Designing a helical minibinder against insect IFT140

A tyrosine on the last helix of the target was the landmark of this site, with mostly nonpolar side chains around it. The target was intraflagellar transport protein 140 homolog from Neoptera, possibly just one domain of it, and the binder was a 91-residue minibinder.

Target sequence: MYVWIQLYFGGDKIKAMKCLLKSGDTDKIIFFAGVSRMKEIYVMAANYLQSSDWKSQPELLKSIISFYSKGKAPHLLANFYVSCAQ

Starting binder: NMMGYVLDAALDTTETAMDEKEGQGKLSKKQVRKFQKQIRKIKKARRPVMKVANALTASGLMTPEEDAAITAALKKLLRKAIKTLFTILAN

Here is the predicted structure of the unmutated complex.
Amino acid sequence: MYVWIQLYFGGDKIKAMKCLLKSGDTDKIIFFAGVSRMKEIYVMAANYLQSSDWKSQPELLKSIISFYSKGKAPHLLANFYVSCAQ
Amino acid sequence: NMMGYVLDAALDTTETAMDEKEGQGKLSKKQVRKFQKQIRKIKKARRPVMKVANALTASGLMTPEEDAAITAALKKLLRKAIKTLFTILAN
């Protein structure tokens, strides 16, 4: 948790995101991905949210779709739509 | 209805993927017209399902059985959109 801020100020957004993902702080993960402007970080956030219990928190659905779209990951987004169709 | 939102998002994703592949020169004009026709057909079929869903929701009269039937109809359309999307992405 505390290490992600140091990594971010050091310019390593990927490592900062990896630290945030280990914390499991969903609100901070969504916030960080939203301001990151990096395709890889958008995809990392979407992958995390999809593997979470997002069905009990339907507001996360919009974040998953938005982040996969911003991450330019249409195959991953298509797979997410398959899971929604089941 | 959540499934309606997902279907709209899937159709948008499909159109975006088609535009990207066309811009990369990976789809012919004939293929683009074919995919556009498939997308329009799904959008056309969506309209009456959403009209009923919205009316029942607004009236507060939606039964679990009606909700399930509407969701199943939207999932069927979603599967068609997904199939089109994967076909586009394979090019």
């Amino acid at each position: 948790m505390y290490v992600w801020i140091q990594l971010y100020f050091g310019g390593d957004k990927i490592k900062a995101m990896k630290c945030l993902l280990k914390s499991g702080d969903t609100d901070k993960i969504i916030f960080f991905a939203g301001v990151s402007r990096m395709k890889e970080i958008y995809v990392m956030a979407a992958n995390y949210l999809q593997s979470s219990d997002w069905k009990s928190q339907p507001e996360l659905l919009k974040s998953i779709i938005s982040f996969y779209s911003k991450g330019k990951a249409p195959h991953l987004l298509a797979n997410f739509y398959v899971s929604c169709a089941q | 209805n959540m499934m309606g939102y997902v279907l709209d998002a899937a159709l948008d994703t499909t159109e975006t993927a088609m535009d990207e592949k066309e811009g990369q020169g990976k789809l012919s004009k004939k293929q683009v017209r074919k995919f556009q026709k498939q997308i329009r057909k799904i959008k056309k079929a969506r309209r009456p399902v959403m009209k009923v869903a919205n009316a029942l929701t607004a009236s507060g009269l939606m039964t679990p059985e009606e909700d399930a039937a509407i969701t199943a109809a939207l999932k069927k359309l979603l599967r068609k959109a997904i199939k089109t999307l994967f076909t586009i992405l394979a090019n």

Everything said here about structures and binding came from computational prediction, and none of it was measured.

That tyrosine was the target's Tyr81. In the starting model, the binder's first helix lay against it and against the target's Pro58, Leu61, Lys62, Ile65, Leu77 and Cys84. The binder's third helix followed the target from Pro74 to Gln86, also meeting Tyr81. Each candidate carried one mutation in the binder and was compared with the baseline, meaning the best design up to that point.

1. Ile82Trp enlarged a residue on the binder's third helix that rested against the target's Tyr81 and Val82. With tryptophan present, the binder's hold was predicted to loosen. The ring kept both partners and reached the target's Ala85, but the binder's Lys75 and Arg79 lost their hydrogen bonds to the target backbone, and its Leu78 left Cys84. The extra bulk probably disturbed the seating of the helix.

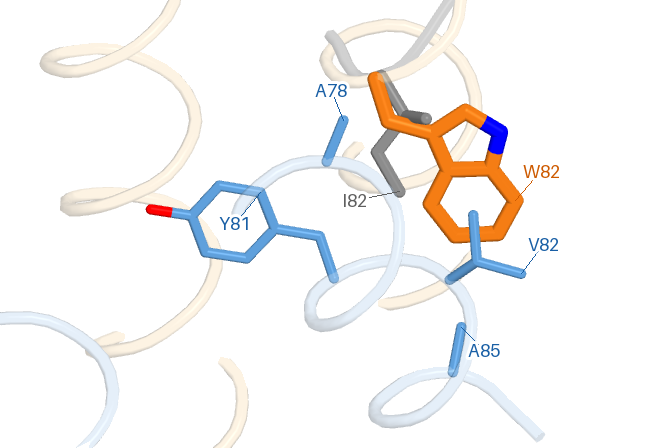
Ile82Trp beside the target's Ala78, Tyr81, Val82 and Ala85, with the old side chain in gray, the new one in orange and target residues in blue. Dashes in these pictures mark polar contacts in a single prediction; some don't hold up in repeat predictions, and the text doesn't count them.

2. Ala10Pro changed a small first-helix residue that lay against the target's Tyr81. Once it was made, the modelled grip was far looser than the baseline's. No reliable bound arrangement emerged, so there were no new contacts to read. Proline lacks the amide hydrogen needed for helical hydrogen bonding, and it likely distorted the helix just where it crossed the tyrosine.

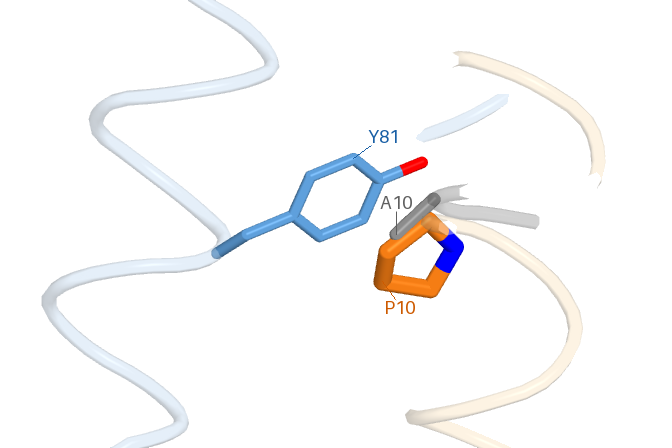
Ala10Pro with the target's Tyr81.

3. Gln36Lys added a positive charge to the binder's second helix, where the glutamine had no consistent partner on the target. Following the mutation, predicted binding was essentially unchanged. The lysine found no partner either, and exchanging long polar side chains away from the interface apparently mattered little.

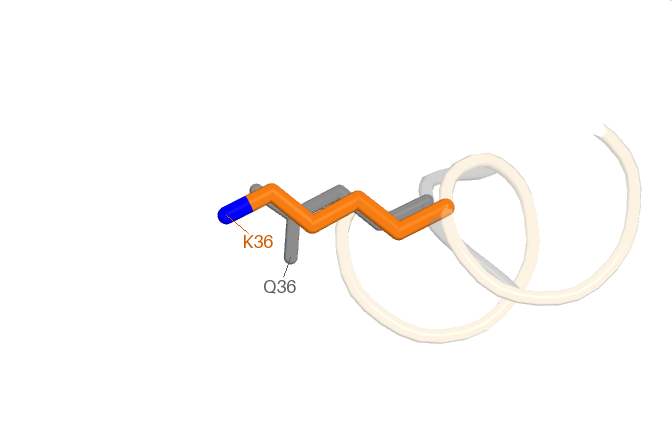
Gln36Lys, with no target residue near enough to draw.

4. Val52Ala trimmed another second-helix residue that made no regular contact with the target. With alanine in place, the computed hold tightened, and this candidate became the baseline. The alanine also stayed off the target, so contacts did not explain the gain. Alanine suits a helix better than β-branched valine does, which may have helped the binder's own fold.

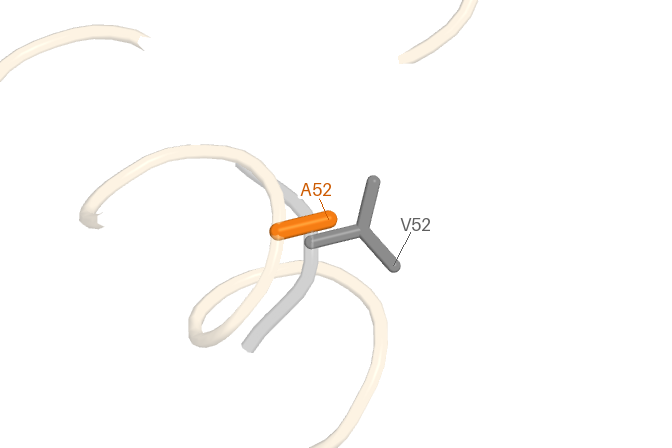
Val52Ala, with no target residue within drawing range.

5. Leu85Phe put an aromatic ring on the third helix, where the leucine nestled against the target's Ala78 and Tyr81. After this swap, the binder was expected to grip more loosely than the baseline. Phenylalanine kept those contacts and added the target's Pro74, while the binder's neighbouring Phe86 lost Val82. The spot seemed to fit leucine's size and shape, with a larger ring gaining reach at its neighbour's expense.

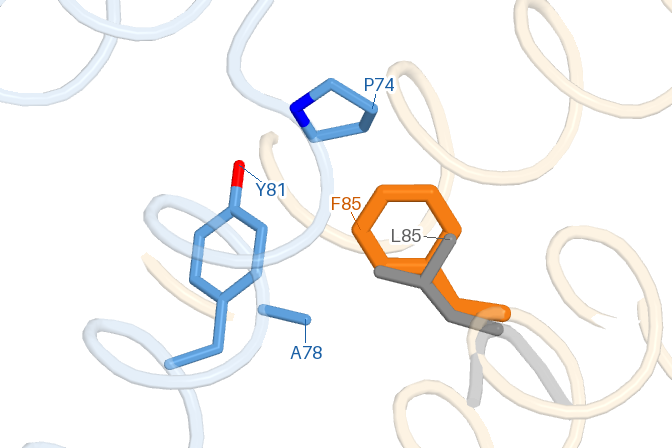
Leu85Phe among the target's Pro74, Ala78 and Tyr81.

6. Leu89Val shortened a residue near the end of the third helix that touched the target's Pro74 and His75. The resulting complex showed impaired binding in the prediction. Valine still met Pro74 but no longer His75, and farther back the binder's Leu78 came off the target's Cys84. Leucine's length was probably needed to cover this end of the site.

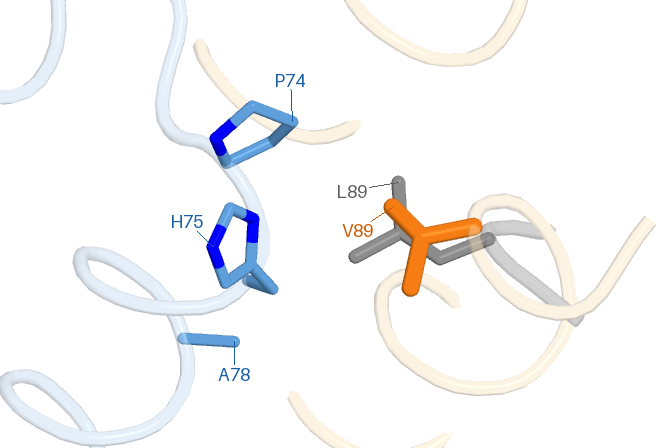
Leu89Val near the target's Pro74, His75 and Ala78.

7. Tyr5Glu replaced a first-helix ring that lay across the target's Leu61, Lys62 and Ile65 with an acidic side chain. With glutamate present, the predicted hold stayed about the same, and the baseline kept its tyrosine. Glutamate only grazed Leu61, while the binder's Met2 moved from the target's Leu61 to Trp54. Either the ring had contributed less than its contacts suggested, or the methionine's new contact compensated.

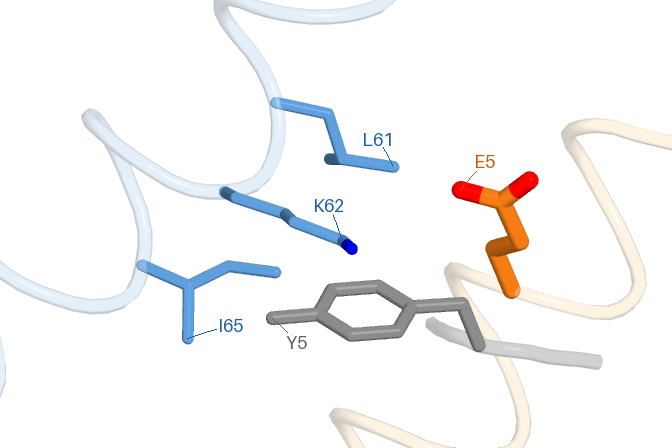
Tyr5Glu with the target's Leu61, Lys62 and Ile65.

8. Leu56Ala removed most of a hydrophobic side chain on the second helix, one with no lasting contact to the target. Once it was made, the binder was predicted to grip far more tightly than the baseline. This became the new baseline, carrying both Val52Ala and Leu56Ala. Ala56 did not engage the target either, so the cause was presumably indirect. Positions 52 and 56 were about a helical turn apart, and less bulk along that face may have let the binder's helices settle together better.

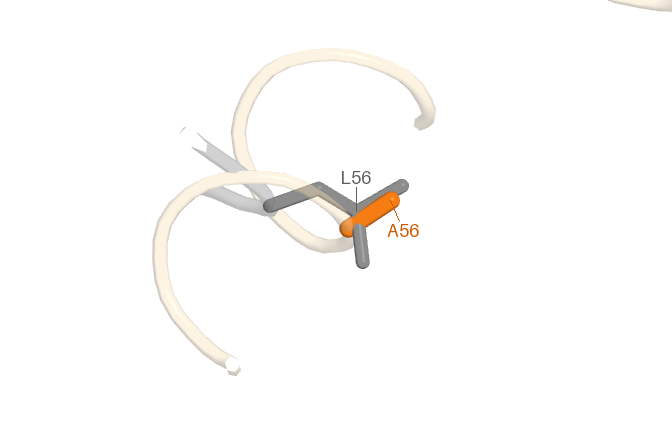
Leu56Ala, with no target residue close enough to show.

9. Thr84Val exchanged a hydroxyl for a methyl group at a third-helix position that did not engage the target. Following this mutation, the complex showed about the same computed binding. Valine is close to threonine in shape and likewise made no dependable contact, so the added hydrophobicity had no evident use.

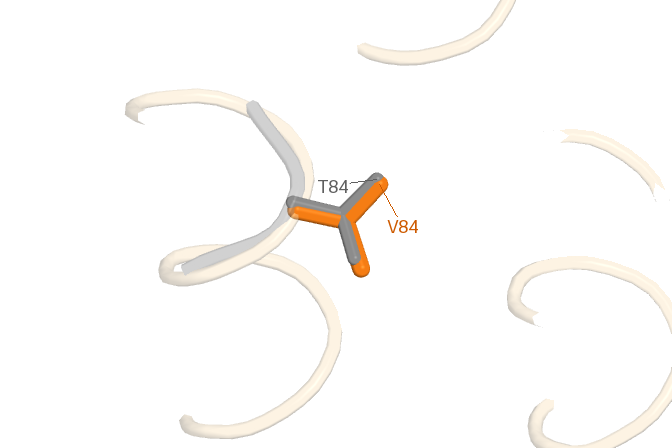
Thr84Val, with no target residue near enough to appear.

10. Glu20Asp shortened an acidic first-helix residue that only brushed the target's Lys72, in a loop. With aspartate there, the hold was expected to stay much as it was. Even that faint contact faded, suggesting that the opposite charges had not formed an important salt bridge.

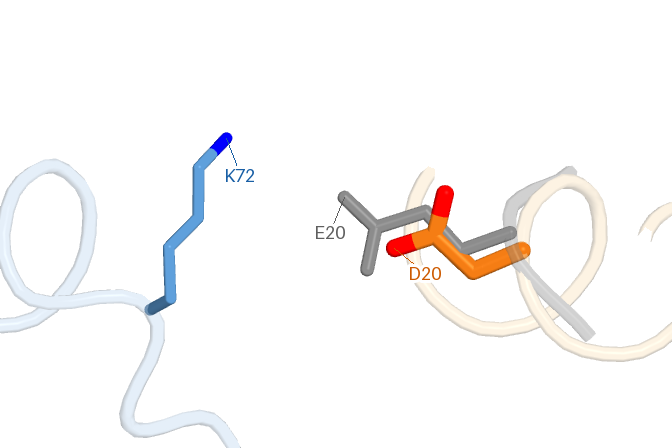
Glu20Asp and the target's Lys72.

11. Leu78Lys introduced a charge on the third helix, where the leucine covered the target's Cys84 and Ala85. Once lysine was in, the modelled grip was far looser than the baseline's. It kept only Ala85. The binder's Val6 also lost the target's Tyr81, and its Lys75 and Arg79 lost their hydrogen bonds to the target backbone. A charged tip was likely a poor match for this nonpolar patch, and the disturbance reached both contacting helices.

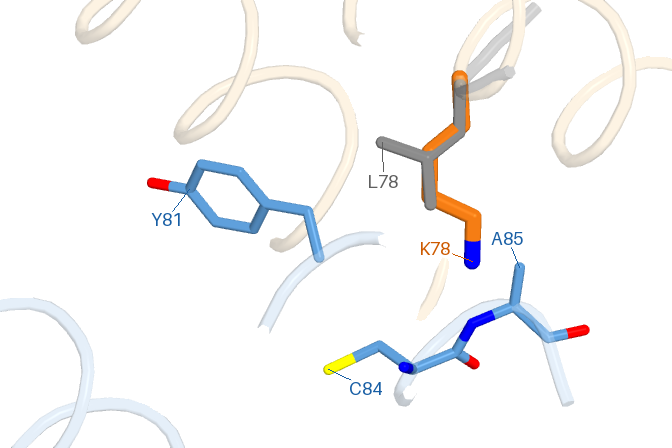
Leu78Lys beside the target's Tyr81, Cys84 and Ala85.

12. Ala53Ser added a hydroxyl to a second-helix residue that stood clear of the target. Predicted binding showed no real change afterwards. Serine stayed clear too, and so small a substitution was apparently easy to accommodate, even right next to the binder's position 52.

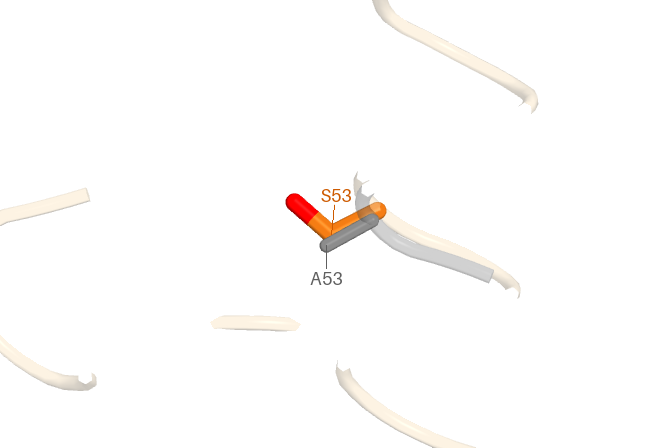
Ala53Ser, with no target residue in drawing range.

13. Ala9His enlarged a first-helix residue that touched the target's Ile65 and Tyr81 and hydrogen-bonded to that tyrosine through its own backbone. With histidine present, the computed hold was about level with the baseline's. Histidine gave up the packing against Tyr81 but kept Ile65 and the hydrogen bond. A bond made by the main chain can survive a change of side chain, which may explain the tolerance.

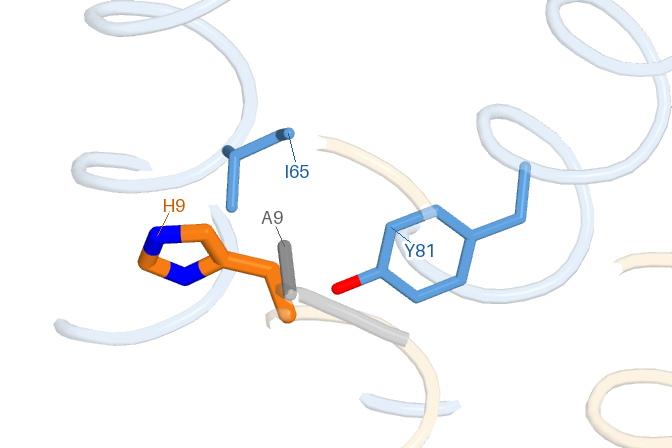
Ala9His with the target's Ile65 and Tyr81.

14. Thr87Ser removed a methyl group from a third-helix residue with no regular partner on the target. Once it was made, the binder was predicted to grip about as tightly as the baseline. Serine made no consistent contact either, although the binder's adjacent Phe86 belonged to the interface. Neighbours in a helix point in quite different directions, which probably kept this position out of the way.

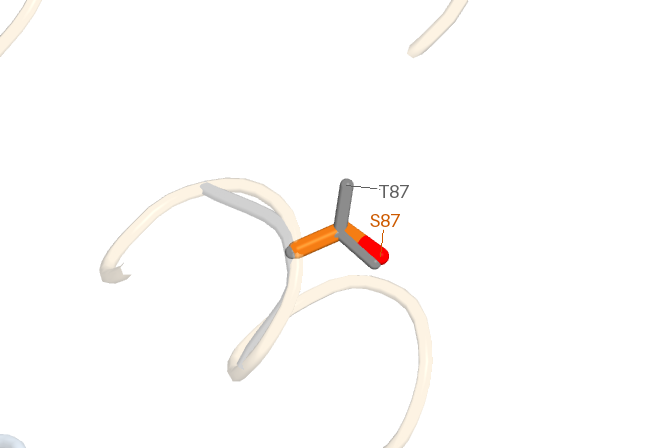
Thr87Ser, with no target residue close enough to draw.

15. Leu89Ala returned to the binder leucine that met the target's Pro74 and His75, this time leaving only a methyl group. Following the mutation, modelled binding was impaired. Alanine held on to neither partner, while the binder's Thr13 lost the target's Leu77 and its Leu85 lost Tyr81. Together with the valine result, this suggested that a long nonpolar side chain here helped keep the surrounding interface seated.

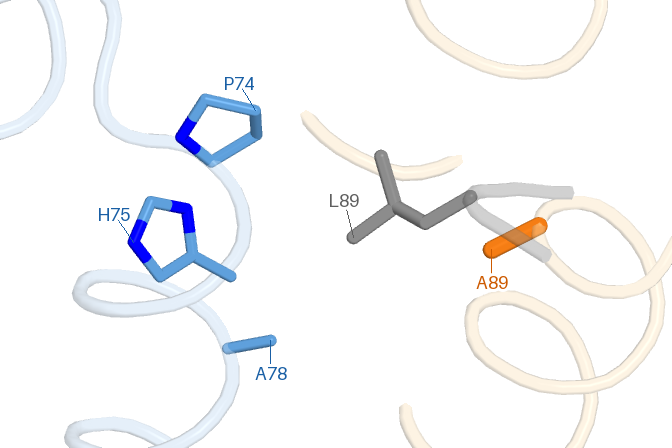
Leu89Ala near the target's Pro74, His75 and Ala78.

16. Lys75Arg kept the positive charge of a third-helix residue that leaned on the target's Ala85 and hydrogen-bonded to the backbone of Gln86. With arginine in place, the hold was predicted to remain about the same. Arginine still touched Ala85 and bonded to that residue's backbone instead, while the binder's Leu78 slipped off the target's Cys84. One backbone partner seemed about as good as the other at this edge.

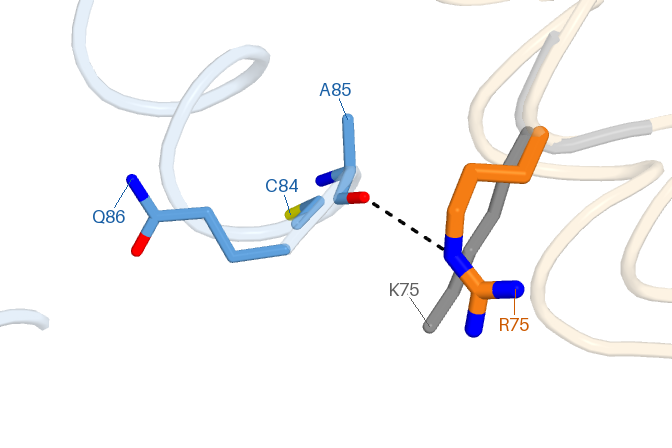
Lys75Arg with the target's Cys84, Ala85 and Gln86.

17. Leu78Tyr placed a phenol ring where the binder's leucine sat over the target's Cys84 and Ala85. After this change, the expected grip was looser than the baseline's. Tyrosine kept both contacts, reached the target's Tyr81 and hydrogen-bonded to its backbone. However, the binder's Val6 lost Tyr81 and Cys84, and its Lys75 lost the bond to Gln86. The ring probably crowded out Val6. Like lysine, tyrosine was longer than leucine and polar at the tip, and both cost Val6 its contact with Tyr81.

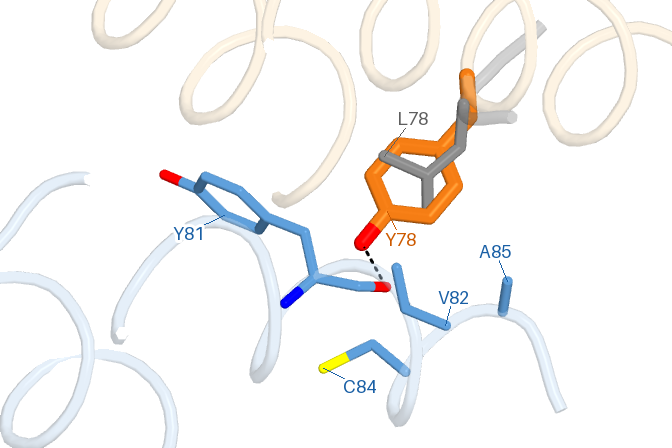
Leu78Tyr among the target's Tyr81, Val82, Cys84 and Ala85.

18. Arg79Leu removed a third-helix charge whose side chain hydrogen-bonded to the backbone of the target's Ala85. The complex then showed roughly unchanged binding in the prediction. Leucine lay against Ala85 instead, while the binder's Lys75 lost its bond to Gln86 and its Leu78 lost Cys84. The hydrogen bonds at this rim appeared dispensable, or at least replaceable by nonpolar contact, so their loss alone was unlikely to explain the earlier setbacks.

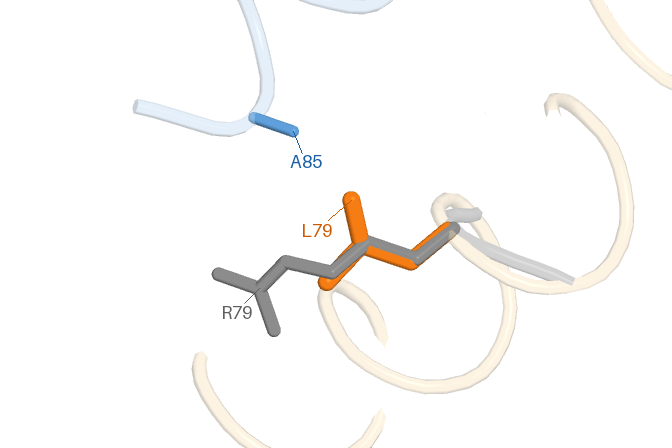
Arg79Leu and the target's Ala85.

19. Leu85Lys put a charge in place of the binder leucine that lay against the target's Ala78 and Tyr81. With lysine present, the predicted hold loosened greatly. The binder shifted position, leaving the lysine in only glancing contact with the target's Phe9. The binder's Met2, Tyr5 and Val6 lost the target's Leu61, Lys62 and Tyr81, respectively. Burying a charge on that nonpolar surface was probably too costly, a worse mismatch than phenylalanine's extra bulk.

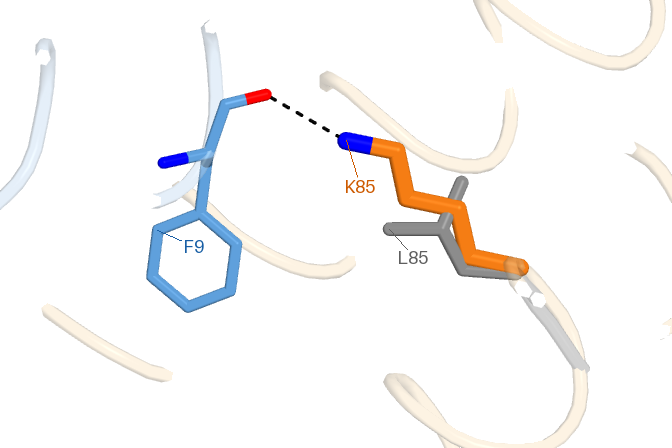
Leu85Lys with the target's Phe9, showing the old binder laid onto the new pose.

The best design overall was candidate 8, which carried Val52Ala and Leu56Ala. It was predicted to bind far better than the starting design, through a confidently modelled interface with nearly the same contacts.

Final binder: NMMGYVLDAALDTTETAMDEKEGQGKLSKKQVRKFQKQIRKIKKARRPVMKAANAATASGLMTPEEDAAITAALKKLLRKAIKTLFTILAN

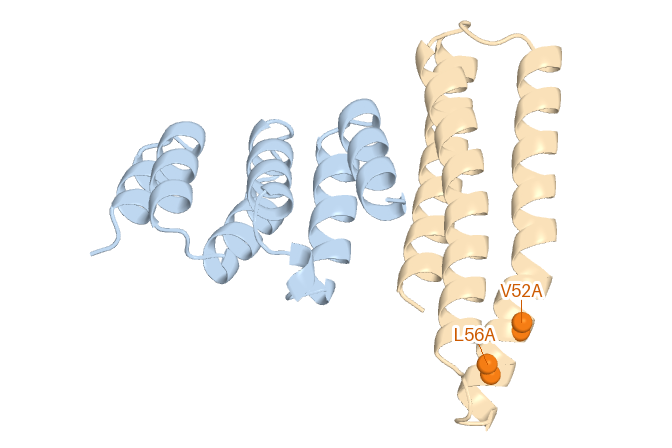
The whole final complex, with the target in pale blue, the binder in pale orange and the side chains that differ from the start as orange spheres.

For this target, the predictions favored a close nonpolar fit around Tyr81 and along its helix. On the binder's third helix, that meant Leu78 over the target's Cys84 and Ala85, Ile82 against Tyr81 and Val82, Leu85 against Ala78 and Tyr81, and Leu89 reaching Pro74 and His75. On the first helix, they favored an unbroken helix with alanine at position 10. The binder's Val6, Thr13 and Phe86 also contacted the site, with Thr13 hydrogen-bonding to Tyr81, but they were never mutated, so their preferences remained open.

Binder positions 5, 9, 20, 75 and 79 tolerated the substitutions tried, with no predicted benefit. The only gains came from alanine at positions 52 and 56, away from the interface, so the binder's own fold also deserved attention. The changes to avoid, by these predictions, were lysine at 78 or 85, proline at 10, a shorter side chain at 89, and aromatic rings at 78, 82 or 85, where each new contact came at the price of existing ones.